A minibinder for a DUF4935 domain-containing protein from Corallococcus

The starting design is a helical minibinder of 69 residues that rests its first and third helices against a DUF4935 domain-containing protein from Corallococcus. The target sequence shown may be a single domain of that protein.

Target: MRVFVETNFILELAFRQEQSLACEQLLHLAESKALQLCIPAFCFIEPAEKLRREIPDAEALQSRLAKELEKRKRSEGFSEPQQHAWNEVIASLVKDTSDAEQRLESIRARVLQCADVFPVDADVIARAASLEAEDIRLQFPDAVVLASVMARLEEDAGPSLFLNRNSNDFDVSSVKLALRQLHCKLITRFDDGLGAVQAGLRAMS

Starting design: SDFSEDLQFLYNVFKYQYGPDDEDSLFDSDGDGKVTEEEMFAFLEYLEKDYPEEAEELRDWYEEDKENQ

Predicted structure:
């Protein structure tokens, strides 16, 4: 069974969000070849951009807190336990973003090893622009993801699932109908997607 | 089994999402992990009540599977 995912699959794993355990299990199933994971190459852009913005912000906040700590250490009554608490907060700012960067690198490497990662071309971009024009709720990055999935389904026809986070971006009647015509069932939560995949795999044992 | 592996997979996906929690034995395979036509039609009737769009979707899959046999 082919299982399509979108950008939030990468975000869930890299940033350890609410559904990250379900995404991890889906990735393990793909690595064991129990399912074929399929993802647009475009889905790696937003997670990398998010880290690019967050790393400098964390570094700037760390620097500002370090300066404030040095000022407070000169104040009468500033204790060793207070200094320890400040140092722990300051250290965690860099560690949290460093950990997310390491997870993103690891997740990208794992997905490239086991998944069908498919490109964006001129036809995909043109289709994405048309999709965005038809539905103002579908922002251009999500339109590119959807157009990439639809183009891949048209190239290689067959039954599939499209899993996404609890999002309104893809759960609209026109999108569901277009995917259904391509033999693709939309499932709007990764937790539900995992349960559905596991139920389907038990029927095949 | 009269059904493709893909239809068997999808039947269990729909049963997971929309089926009854405690009484799915009426829709289970007879121990070989494969759905029967009797189970498929019983489950389609079950879906019609509260999930008419999903029943139509699964019915379309069933009909396509029969056409490809």

The structures and effects described here are all model-based predictions, and none has been tested experimentally.

Binder helix 1 lies along the target's C-terminal helix, where binder F9, N12, V13 and Y16 cover a largely nonpolar stretch from target D192 to M204. It also reaches a neighbouring strand, with binder F14 and Y18 against target K185 and binder Q17 against target I187. Helix 3 makes a more polar set of contacts. Binder E57 and D60 form salt bridges with target K185 and R180, respectively, while binder W61 and E64 meet target H183.

The first step is V13M, at a helix 1 valine that touches target K185 and A196. The mutation is predicted to diminish binding greatly. Methionine keeps both partners and reaches target L161, but binder Y16 loses touch with target D192, G195 and A196. The longer side chain probably props the helix away from the surface, so an added contact costs more than it brings.

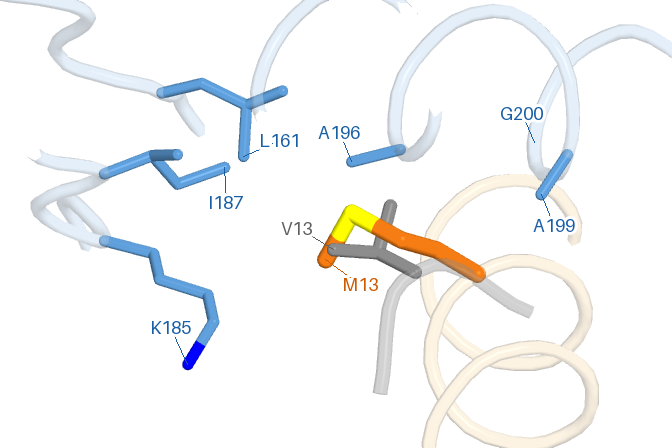
V13M near target L161, K185, I187 and A196, with the old side chain in gray, the new one in orange and target residues in blue. Only one of the repeated predictions is pictured each time, with dashes for its possible hydrogen bonds; the text goes by what most predictions agree on, which may be fewer bonds.

Next comes E5D, early in helix 1, where the glutamate rests against target M204. Predicted binding is essentially unchanged. Aspartate keeps the charge and still reaches M204, so the extra methylene of glutamate seems dispensable.

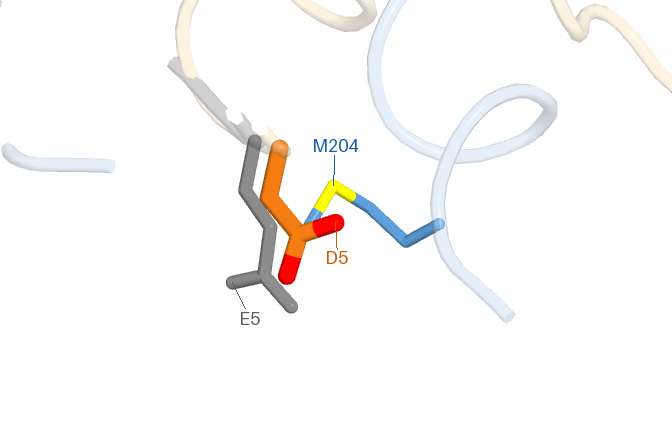
E5D beside target M204.

The following step is Y16L+D60F. Binder Y16 lies across target D192, G195, A196 and A199, and binder D60 pairs with target R180. The variant underperforms badly in silico, and the model cannot place it reliably on the target. Trading a broad ring for leucine could hurt, as could removing a salt bridge, but the two effects cannot be separated here.

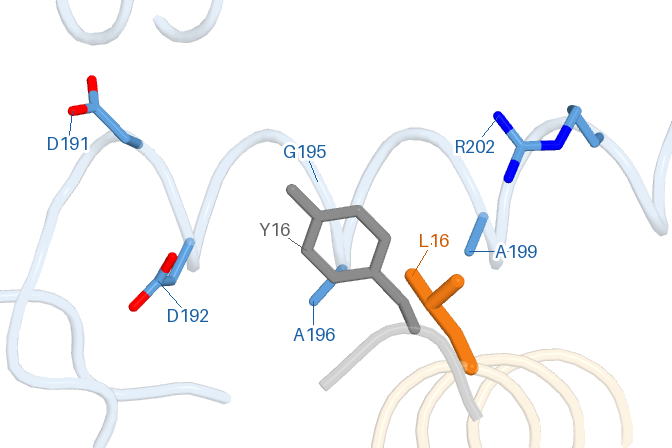
Y16L with target D192, G195, A196 and A199 among the surrounding residues.

Y16W changes only the tyrosine that covers that patch of target helix. It is expected to reduce affinity. Tryptophan touches the same target residues and binder F9 gains target L161, but binder Q17 loses target I187. Glycine and alanine leave a flat surface that suits an aromatic ring, yet the bulkier indole may disturb how the rest of helix 1 sits.

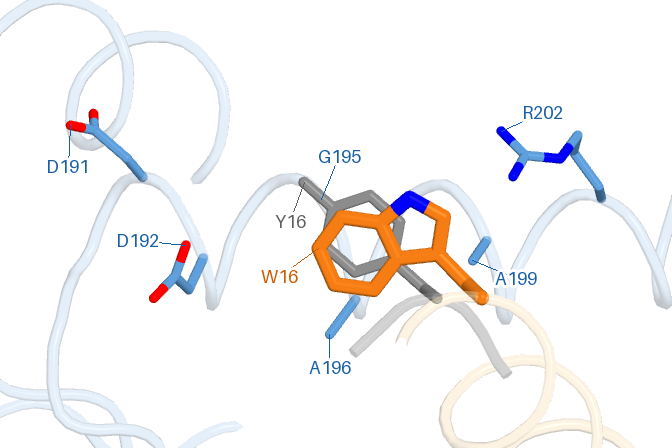
Y16W over target D192, G195, A196 and A199.

V13L returns to the valine lodged between target K185 and A196. This mutation is predicted to destabilize the complex severely, and no dependable binding arrangement emerges. Leucine is only one carbon larger than valine, and it generally favors helices more. Together with the methionine result, this suggests a tight space with room only for a short side chain.

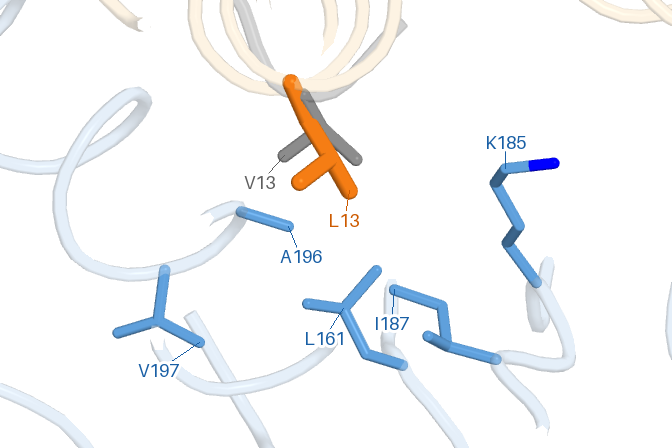
V13L laid onto the earlier design's pose, near target L161, K185, I187, A196 and V197.

In helix 3, E57F replaces a glutamate that lies against target R180 and forms a salt bridge with target K185. Predicted binding is sharply diminished, again leaving the binder's placement uncertain. A phenyl ring cannot supply a negative charge between these basic residues, and its bulk may also fit poorly.

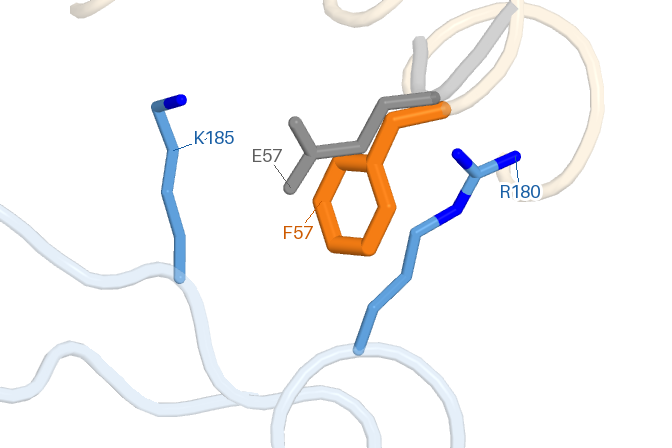
E57F laid onto the earlier design's pose, beside target R180 and K185.

The next step, L10M+Q17M, alters helix 1 where the leucine touches target M1 and the glutamine touches target I187. The pair outperforms the starting design in silico and is carried forward as the best design so far. Binder M10 now reaches target L161 and K185, and binder M17 stays against I187, although binder F9 loses target V197. A flexible methionine may reach the strands more easily than leucine, and a nonpolar side chain should suit isoleucine better than an amide does. Neither mutation is tried alone, so the credit is shared.

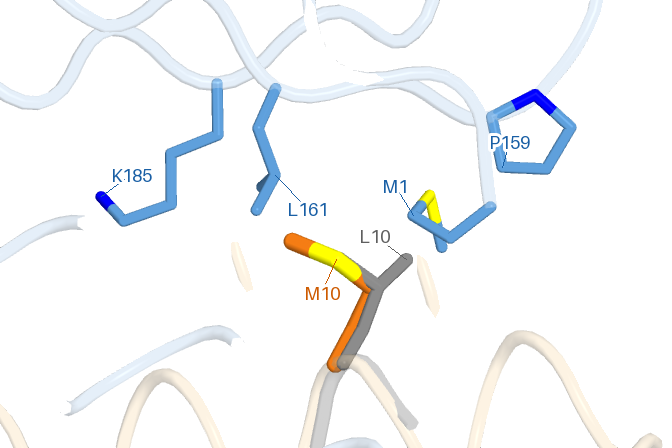
L10M among target M1, P159, L161 and K185.

D6E lengthens a helix 1 aspartate that touches target P159. The variant performs about as well in silico as the best design so far, and it is not kept. Glutamate meets the same proline, suggesting that either acid serves here.

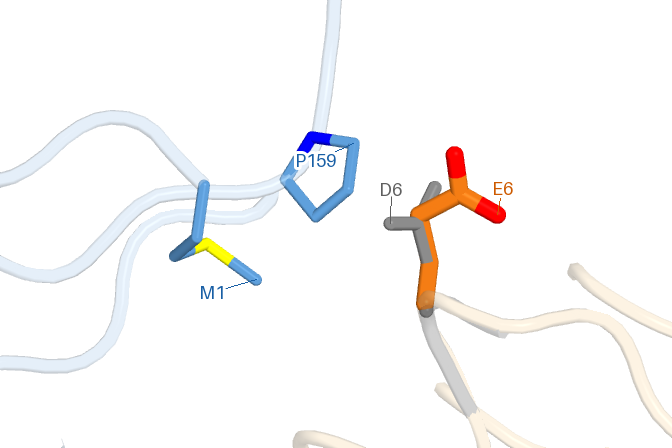
D6E near target M1 and P159.

W61F changes the helix 3 tryptophan that sits against target P159 and H183. It is predicted to boost binding and becomes part of the best design so far. Phenylalanine retains both partners and adds target K185. Elsewhere, binder E57 also settles against K185, binder D6 gains target M1 and binder F9 regains target V197, while binder Y16 loses target D192. The smaller ring plausibly lets both helices nestle closer while preserving an aromatic contact.

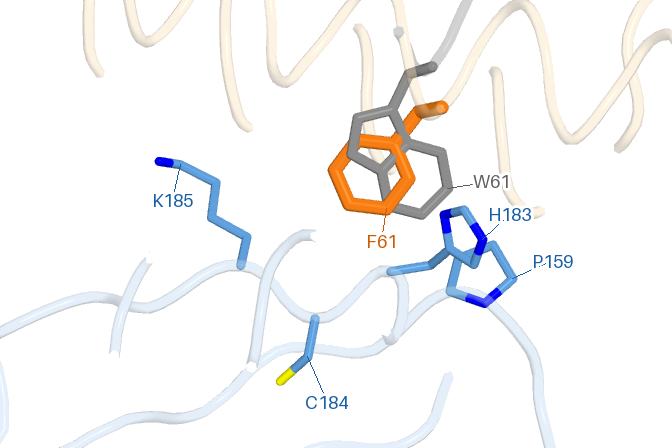
W61F alongside target P159, H183, C184 and K185.

A42L falls in helix 2, at an alanine with no consistent target contact. It is expected to reduce affinity substantially. The leucine reaches target R180, but the binder shifts, and the salt bridges from binder E57 to target K185 and from binder D60 to target R180 both disappear. The added bulk probably forces an arrangement in which helix 3 cannot keep its charge pairs.

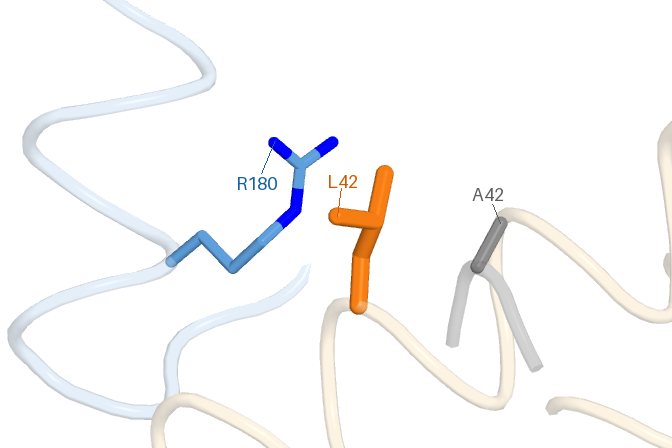
A42L near target R180, with the old binder laid onto the new pose.

Then comes M17A+G33P. Binder M17 at this point touches target I187 and A196, while binder G33, in a loop, only grazes target A203. The combination is predicted to destabilize the complex markedly. Neither new residue holds a contact with the target, and the binder moves. Binder D6 and N12 gain hydrogen bonds to the target backbone, but binder Y16 leaves target G195, A196 and A199. Alanine may remove a support for helix 1, and proline may strain a loop that had glycine's freedom. Either could be responsible.

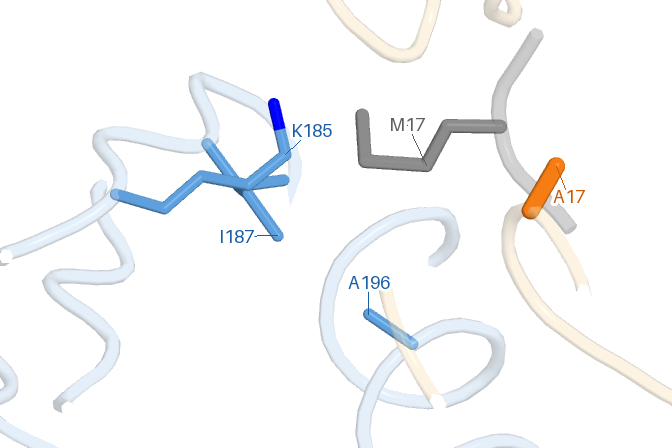
M17A near target K185, I187 and A196.

F14Y adds a hydroxyl to the helix 1 ring that lies against target K185. Expected affinity stays about level, and the phenylalanine is retained. Tyrosine still touches the lysine, although binder E57 and F61 no longer fit as closely against it. Either ring appears adequate.

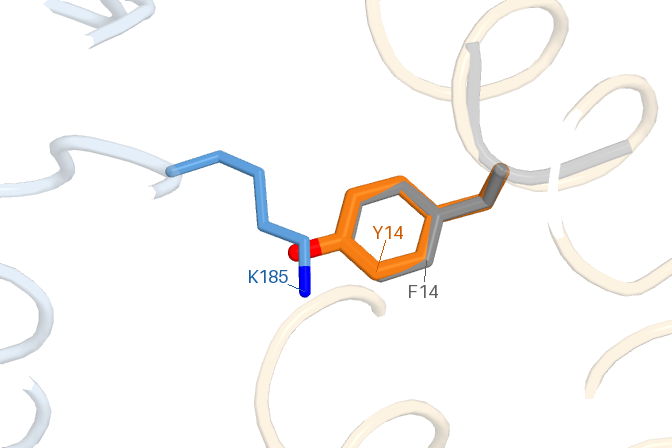
F14Y beside target K185.

L44I+E67A changes residues in helices 2 and 3, neither of which has a lasting contact with the target. Predicted binding hardly differs, and the pair is set aside. Both new residues remain off the interface. A salt bridge appears between binder E53 and target K176, but brings no evident benefit.

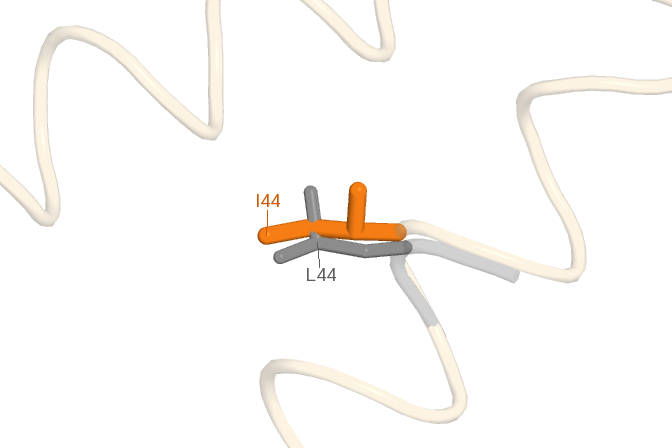
L44I, with no target residue close enough to be drawn.

E64A shortens a helix 3 glutamate that touches target H183 and forms a hydrogen bond with it. The predicted stability of the complex is much the same, so the best design so far stands. Alanine only brushes the histidine. The lost hydrogen bond may be worth little because water can satisfy both partners.

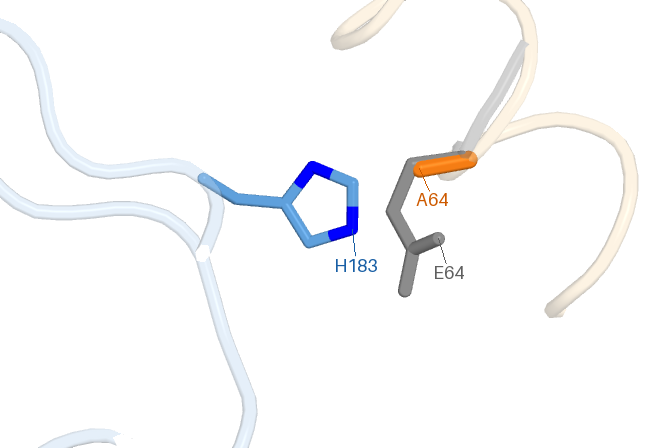
E64A next to target H183.

G19V+S25G alters two loop residues that make no regular contact with the target. In silico the variant is on a par with the best design so far, and it is not adopted. The new residues also stay clear of the target. Helix 1 picks up contacts with target K185 and D192, without an accompanying gain in predicted binding.

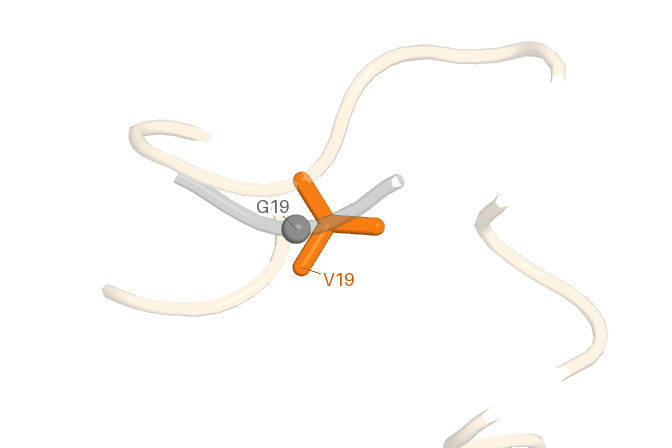
G19V, with no target residue near enough to be shown.

The best design overall is therefore L10M+Q17M+W61F. It far outperforms the starting design in silico, and its interface is predicted with confidence.

Final design: SDFSEDLQFMYNVFKYMYGPDDEDSLFDSDGDGKVTEEEMFAFLEYLEKDYPEEAEELRDFYEEDKENQ

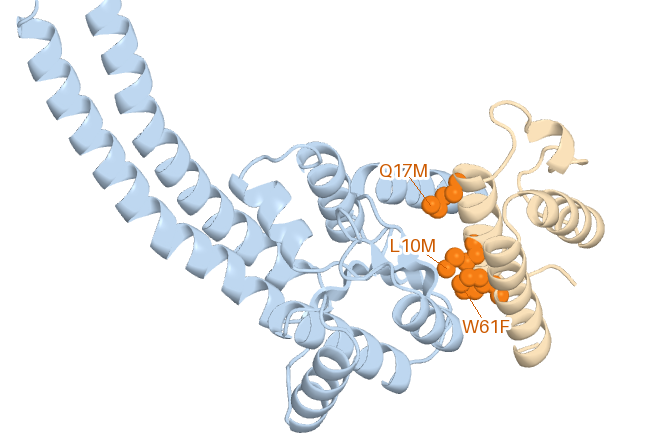
The final complex, with the target in pale blue, the binder in pale orange and side chains that differ from the start as orange spheres.

The predictions favor a binder that fits closely along the target's C-terminal helix and adjacent strands. On helix 1, that means a short side chain at V13 against target A196, and tyrosine rather than tryptophan at position 16 over target G195, A196 and A199. Methionines at binder positions 10 and 17 are favored as a pair, facing target L161 and I187. Binder F9 covers a nonpolar patch around target V197 and L201, and binder Y18 forms a hydrogen bond with target K185, though neither is varied here. Position 14 accepts phenylalanine or tyrosine.

On helix 3, the predictions favor phenylalanine over tryptophan at position 61 and an acid at E57, facing target R180 and K185. The salt bridge from binder D60 also seems worth keeping, although its role is never isolated. Binder positions 5, 6 and 64 tolerate the changes tried. The things to avoid are extra bulk at binder positions 13, 16 and 42, loss of the charge pairing with target K185, and new contacts that come at the price of unseating either interface helix.